Biochemist: The target is a glycosyltransferase from Enterobacterales, possibly just one domain of it.

Target sequence: MKVLYIITKADEIGGAQIHIRDLSSRLKEDGHDVVVIVGEHGALVDELIKRGVAYHIVPSLVREINPIKDLRAVIEISKLISILDPDIISLHSSKAGIIGRLAALRKKKPVIFTAHGWAFANEINKKYII

Starting minibinder: QFTEDERLQVQYMAMEIVKQGKPNVTFGVRRDKNGNLEFLFDDEDIVKAEEDEDFLPVEIDVQ

Structural biologist: The structures and changes in binding discussed here are all computed, not measured.

Biochemist: What happens with tryptophan in place of the binder's Val62, a loop residue touching target Lys108?

Structural biologist: Predicted binding is about the same, so the baseline stays. The ring also reaches target Lys109 and Pro110, but contacts lost elsewhere may offset that.

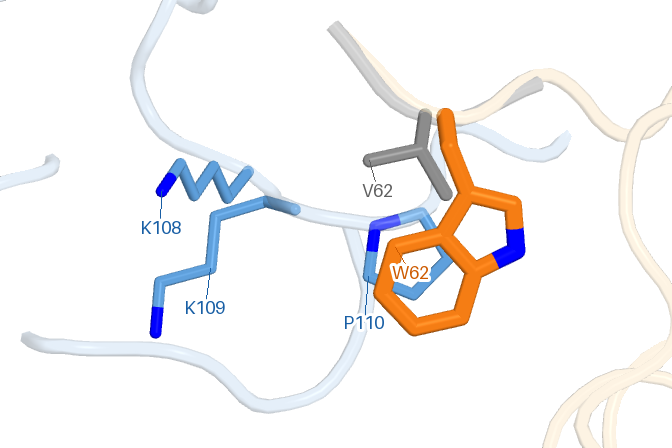
Tryptophan in place of Val62 near Lys108, Lys109 and Pro110, with the old side chain gray, the new one orange and target residues blue. Dashes in these pictures mark polar contacts in a single prediction; the text goes by what most predictions agree on, which may be fewer bonds.

Biochemist: And tyrosine in place of Leu8, arginine in place of Gln11 and leucine in place of Ile60? Leu8 touches target Leu23, Arg26 and Leu27; Gln11, target Tyr5 and Leu23; Ile60, target Ile112.

Structural biologist: This mutant is a far poorer predicted binder, with no reliable placement on the target. Bulk and charge may disrupt the first helix's fit, but no mutation can be singled out.

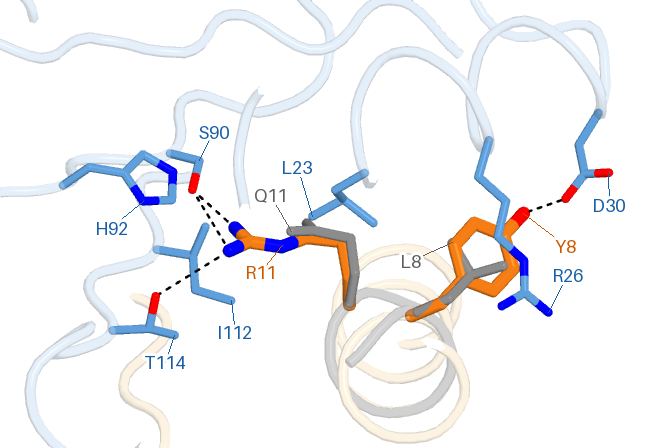
Tyrosine in place of Leu8 and arginine in place of Gln11, near target Leu23, Arg26 and Ile112.

Biochemist: What about valine in place of Phe2, histidine in place of Arg7 and alanine in place of Ile60? Phe2 touches target Trp118; Arg7, target His19, Asp22 and Trp118; Ile60, target Ile112.

Structural biologist: Again we get a far poorer predicted binder, and its position is uncertain. All the side chains shrink, so lost packing is plausible.

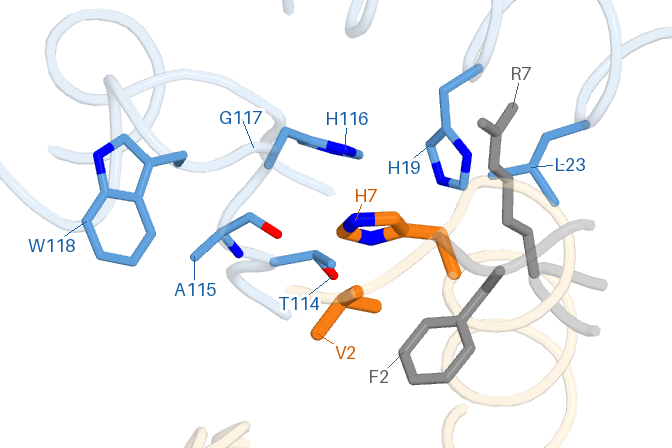
Valine in place of Phe2 and histidine in place of Arg7, near target His19 and Trp118.

Biochemist: Take tyrosine in place of Pro57, which meets target Ile124 from the binder's third strand.

Structural biologist: That is a better predicted binder and becomes the baseline. Tyrosine rests against target Phe120 and hydrogen-bonds to Lys127. Its backbone also bonds to target Ala115, probably helped by the amide hydrogen that proline lacks.

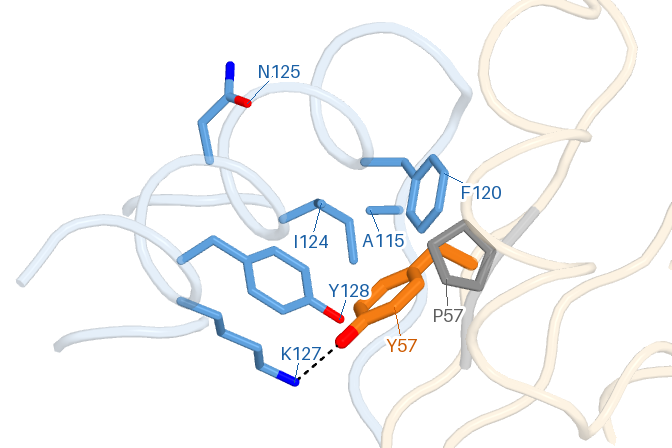
Tyrosine in place of Pro57, near target Ala115, Phe120 and Lys127.

Biochemist: How about leucine in place of Glu4, methionine in place of Gln11 and tyrosine in place of Phe55? Glu4 pairs with target Arg26, Gln11 hydrogen-bonds to target Tyr5, and Phe55 touches target Gly117 and Phe120.

Structural biologist: Together they make a poorer predicted binder. Leu4 and Met11 find nonpolar contacts, but the Arg26 and Tyr5 bonds disappear, and Tyr55 leaves Phe120. Those losses may outweigh the gains.

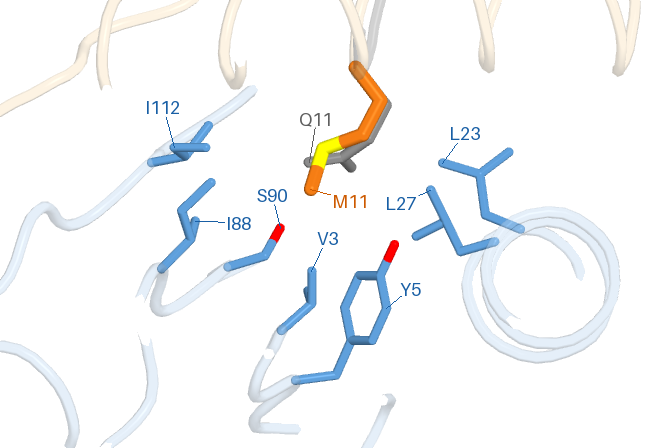
Methionine in place of Gln11, near target Val3, Tyr5, Leu23 and Ile112.

Biochemist: And asparagine in place of Leu8, the helix residue against target Leu23, Arg26 and Leu27?

Structural biologist: The result is a poorer predicted binder. Asparagine keeps only Leu23, and neighboring binder residues lose polar bonds. This largely greasy patch seems to prefer leucine.

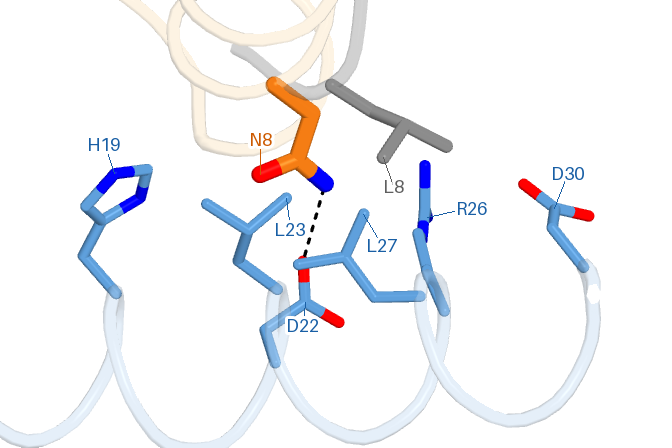
Asparagine in place of Leu8, near target Leu23, Arg26 and Leu27.

Biochemist: What of aspartate in place of Phe55? This loop residue lies against target Phe120 and bonds to Gly117 through the backbone.

Structural biologist: It too is a poorer predicted binder. The backbone bond survives, but the Phe120 contact goes, as does binder Glu59's salt bridge to target Lys127. A negative charge may be unwelcome here.

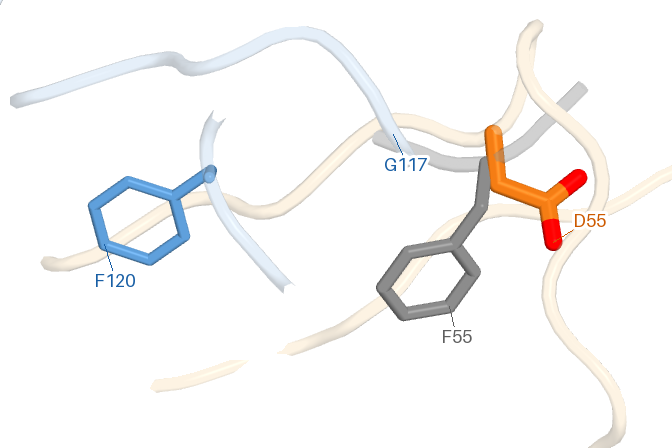
Aspartate in place of Phe55, near target Gly117 and Phe120.

Biochemist: Consider serine in place of Met15, tyrosine in place of Glu50 and leucine in place of Val62. On the target, Met15 touches Met1, Leu27, His32 and Ile88; Glu50, Phe120; and Val62, Lys108.

Structural biologist: That combination is a far poorer predicted binder. Tyr50 adds target Ile124 and Ile130, and Leu62 shifts to Pro110, but Ser15 retains only Met1. Emptying methionine's pocket is a likely cause, though not isolated.

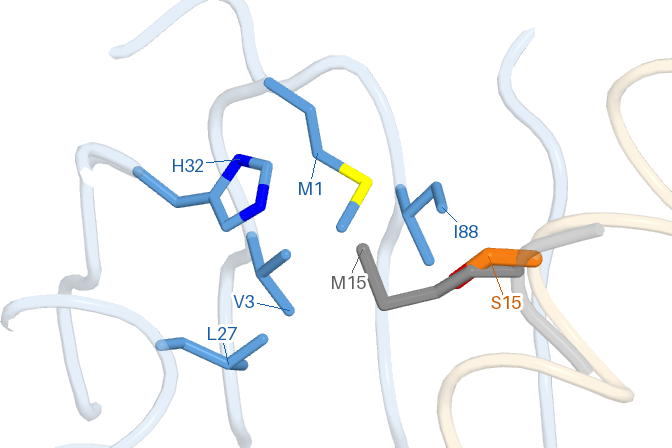
Serine in place of Met15, near target Met1, Leu27, His32 and Ile88.

Biochemist: Suppose we have isoleucine in place of Phe55, beside target Gly117 and Phe120.

Structural biologist: Predicted binding hardly changes, and the baseline stands. Isoleucine keeps the backbone bond and loses Phe120, just as aspartate does. That suggests aspartate's cost comes from its charge or polarity rather than the missing ring.

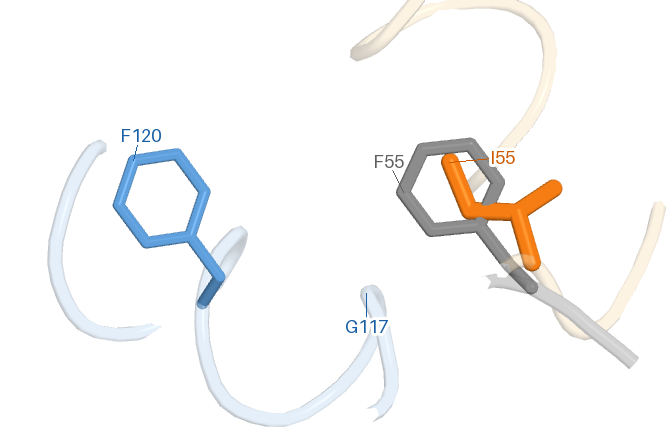
Isoleucine in place of Phe55, near target Gly117 and Phe120.

Biochemist: And leucine in place of Glu59? This strand residue forms salt bridges with target Arg101 and Lys127, and a backbone bond with Phe113.

Structural biologist: It is a comparable predicted binder and is not kept. Of those contacts only the backbone bond remains, so the salt bridges appear dispensable.

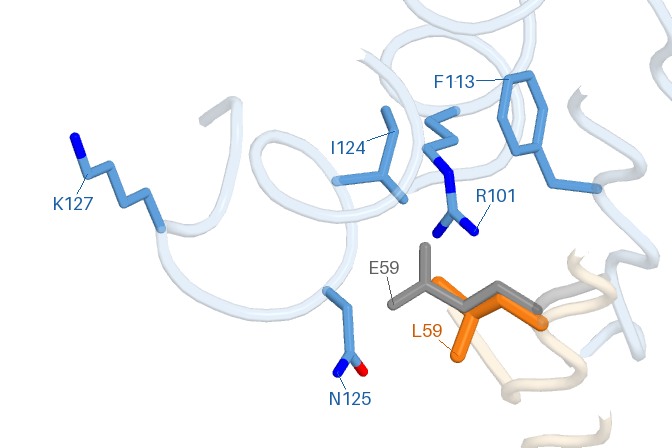
Leucine in place of Glu59, near target Arg101, Phe113 and Lys127.

Biochemist: What about histidine alone in place of Arg7, which touches target His19 and pairs with Asp22?

Structural biologist: Predicted binding stays level, leaving the baseline unchanged. Histidine keeps His19 but loses the salt bridge. This mutation alone probably doesn't explain the earlier combination's large drop.

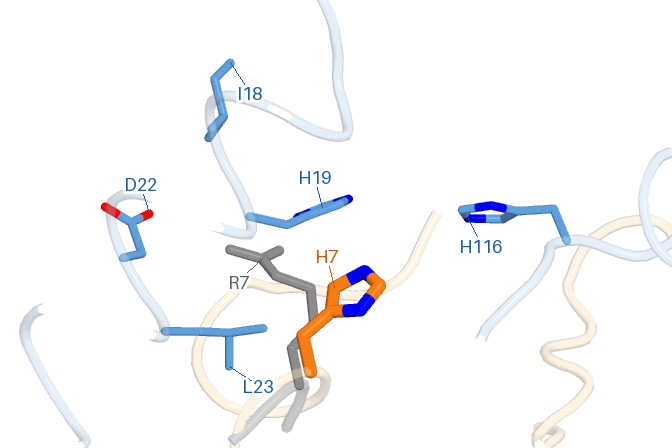
Histidine in place of Arg7, near target His19 and Asp22.

Biochemist: Then take lysine in place of Arg7, tyrosine in place of Phe55 and aspartate in place of Glu59. Their target partners are His19 and Asp22, Gly117 and Phe120, and Arg101, Phe113 and Lys127, respectively.

Structural biologist: Here we have a poorer predicted binder. The contacts with Asp22, Phe120 and Lys127 go. Similar losses are tolerated individually, so they may add up, or binder Gln11 releasing target Tyr5 may matter.

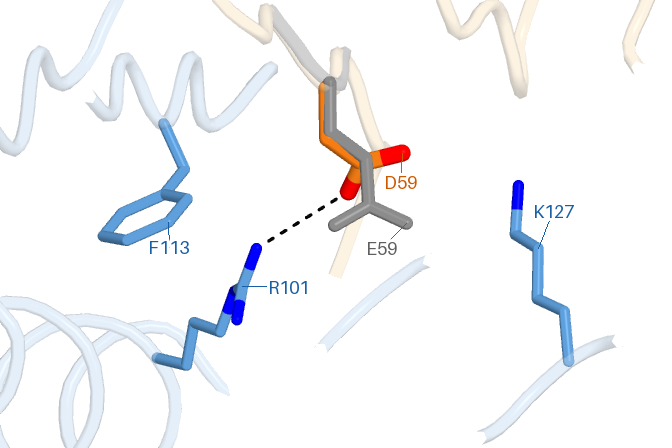
Aspartate in place of Glu59, near target Arg101, Phe113 and Lys127.

Biochemist: How about phenylalanine in place of Thr26, arginine in place of Glu59 and phenylalanine in place of Asp61? Thr26 grazes target Lys127, and both acids pair with target Arg101.

Structural biologist: This is a better predicted binder, and all three mutations carry forward. Phe26 and Arg59 reach target Ile130, while Phe61 lies against Arg101 and Val111. Added packing may outweigh Arg59's repulsion from Arg101, though the credit can't be divided.

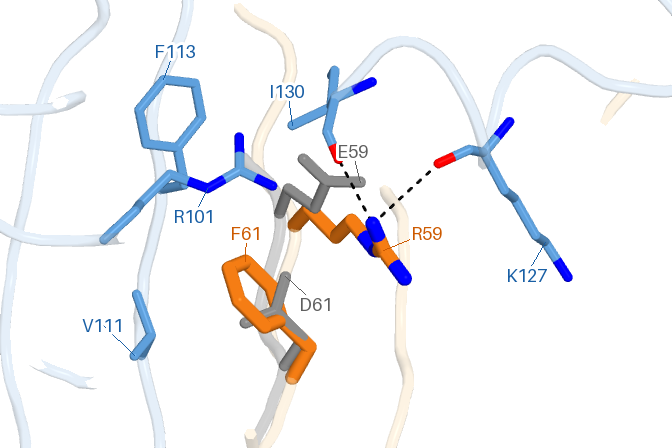
Arginine in place of Glu59 and phenylalanine in place of Asp61, near target Arg101, Val111 and Ile130.

Biochemist: And alanine in place of Asp5, arginine in place of Lys19 and phenylalanine in place of Gln63? Asp5 pairs with target Arg26, Lys19 touches target Met1, and Gln63 hydrogen-bonds to the target backbone at Arg101, Lys107 and Lys108.

Structural biologist: They give a far poorer predicted binder. Arg19 keeps Met1, but Ala5 has no lasting contact, and Phe63 trades its Arg101 and Lys107 bonds for packing. The lost polar links may be responsible.

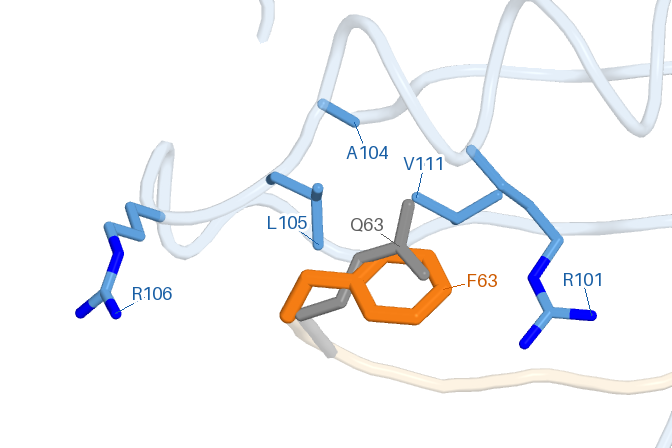
Phenylalanine in place of Gln63, near target Arg101, Ala104, Leu105 and Val111.

Biochemist: What about arginine in place of Lys19, phenylalanine in place of Tyr57 and tyrosine in place of Phe61? On the target, these touch Met1; Ala115, Phe120 and Ile130; and Arg101 and Val111, respectively.

Structural biologist: The mutant is a poorer predicted binder. Arg19 only brushes Met1, Phe57 exchanges Ile130 for Ile124, and Tyr61 loses Arg101. These modest shifts don't clearly identify a cause.

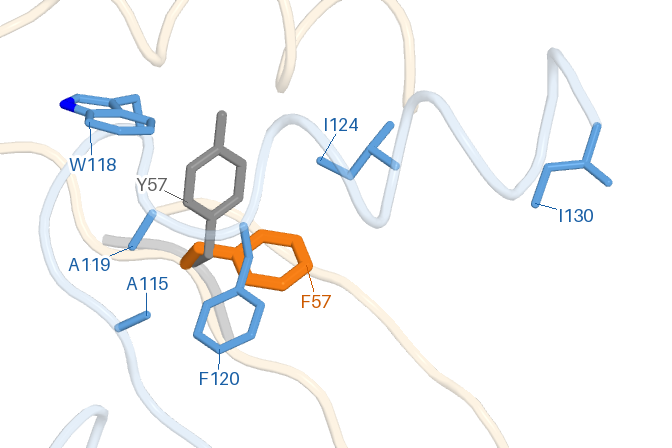
Phenylalanine in place of Tyr57, near target Ala115, Phe120, Ile124 and Ile130.

Biochemist: Consider tyrosine in place of Arg7, tryptophan in place of Arg59 and isoleucine in place of Val62. Arg7 meets target His19; Arg59, target Phe113 and Ile130, close to Arg101; Val62, target Lys108 through Pro110.

Structural biologist: Out comes a better predicted binder, our new baseline. Tyr7 adds a hydrogen bond to target His116, and Ile62 keeps valine's contacts. Trp59 nestles among target Phe113, Ala115, Phe120, Lys126, Lys127 and Ile130. Filling that space while removing the repulsion plausibly helps, though tryptophan's share isn't isolated.

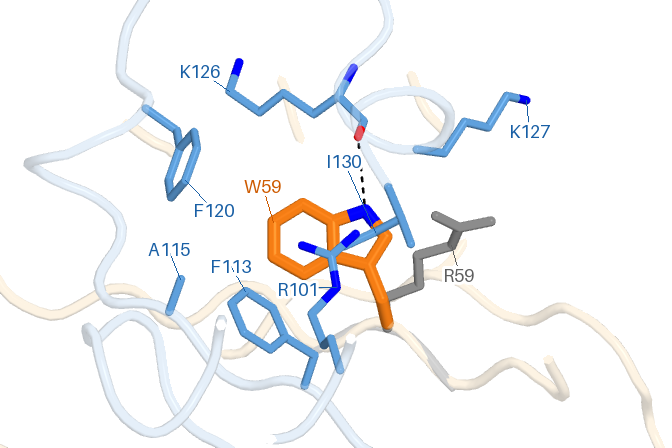
Tryptophan in place of Arg59, near target Phe113, Phe120, Lys126 and Ile130.

Biochemist: And lysine in place of Glu4, which sits against the similarly charged target Asp22?

Structural biologist: It is neither a better nor a poorer predicted binder, so glutamate stays. Lysine touches Asp22 without forming a salt bridge, suggesting that charge matters little here.

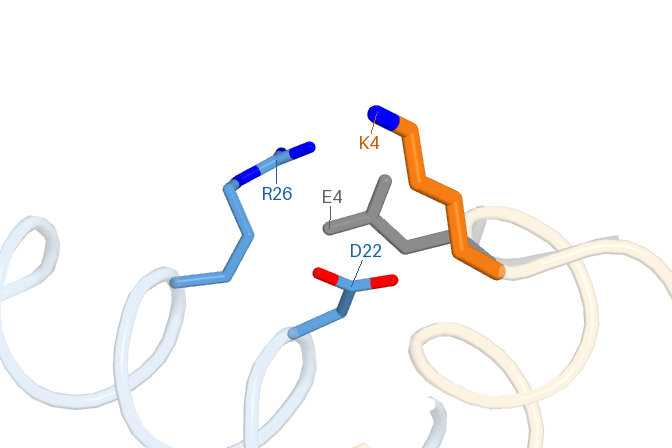
Lysine in place of Glu4, near target Asp22 and Arg26.

Biochemist: What of leucine in place of Gln11, isoleucine in place of Val18 and leucine in place of Tyr57? Gln11 hydrogen-bonds to target Tyr5 and Ser90; Val18 touches target Ile88, Pro110 and Ile112; Tyr57, target Ala115, Gly117, Phe120 and Lys126.

Structural biologist: That yields a poorer predicted binder. Ile18 keeps valine's contacts, but Leu11 cannot make those hydrogen bonds, and Leu57 loses Gly117 and Lys126. Either loss could contribute.

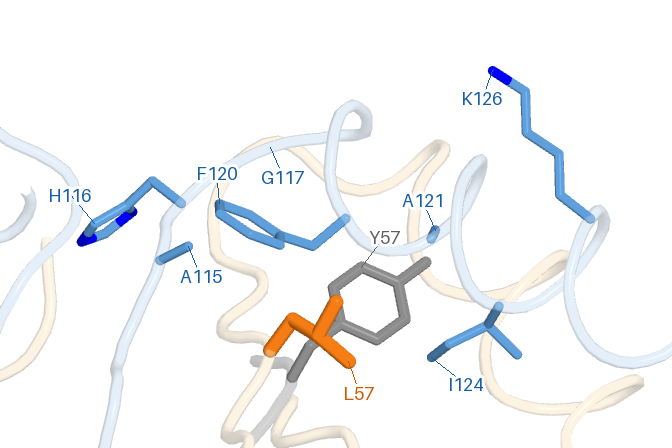
Leucine in place of Tyr57, near target Ala115, Gly117, Phe120 and Lys126.

Biochemist: Which design is best overall?

Structural biologist: The baseline with Tyr7, Phe26, Tyr57, Trp59, Phe61 and Ile62. It is a far better predicted binder than the start, with a confidently modelled interface.

Final sequence: QFTEDEYLQVQYMAMEIVKQGKPNVFFGVRRDKNGNLEFLFDDEDIVKAEEDEDFLYVWIFIQ

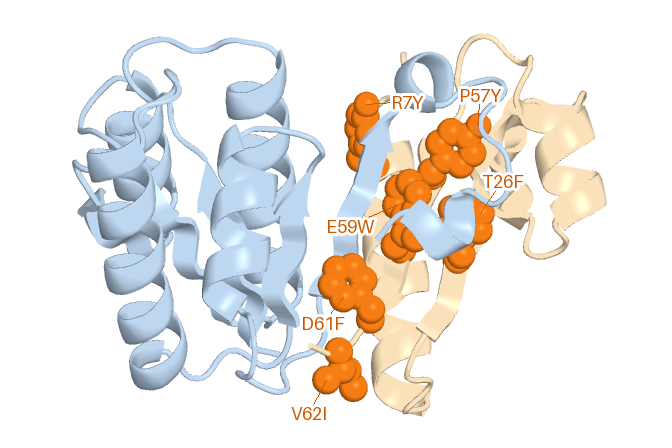
The final complex, with the target pale blue, the binder pale orange and side chains differing from the start as orange spheres.

Biochemist: So what does this target want from a binder?

Structural biologist: The predictions favor a binder strand and adjoining loop whose backbone pairs with target Val111, Phe113, Ala115 and Gly117. Aromatic side chains suit binder positions 57, 59 and 61, covering target Phe120, Phe113 and Ile130, with the clearest evidence for tyrosine at 57.

Along the binder's first helix, they favor nonpolar Leu8, Met15 and Val18 against target Leu23, Leu27 and Ile88, with polar Gln11 reaching target Tyr5 and Ser90. Binder positions 4, 7 and 62 look tolerant.

They disfavor proline at binder position 57, asparagine at 8 and aspartate at 55. Shrinking Met15, replacing Gln11 or Ile60, and giving up the polar contacts of Asp5 and Gln63 also look risky, though that evidence comes only from combined mutations.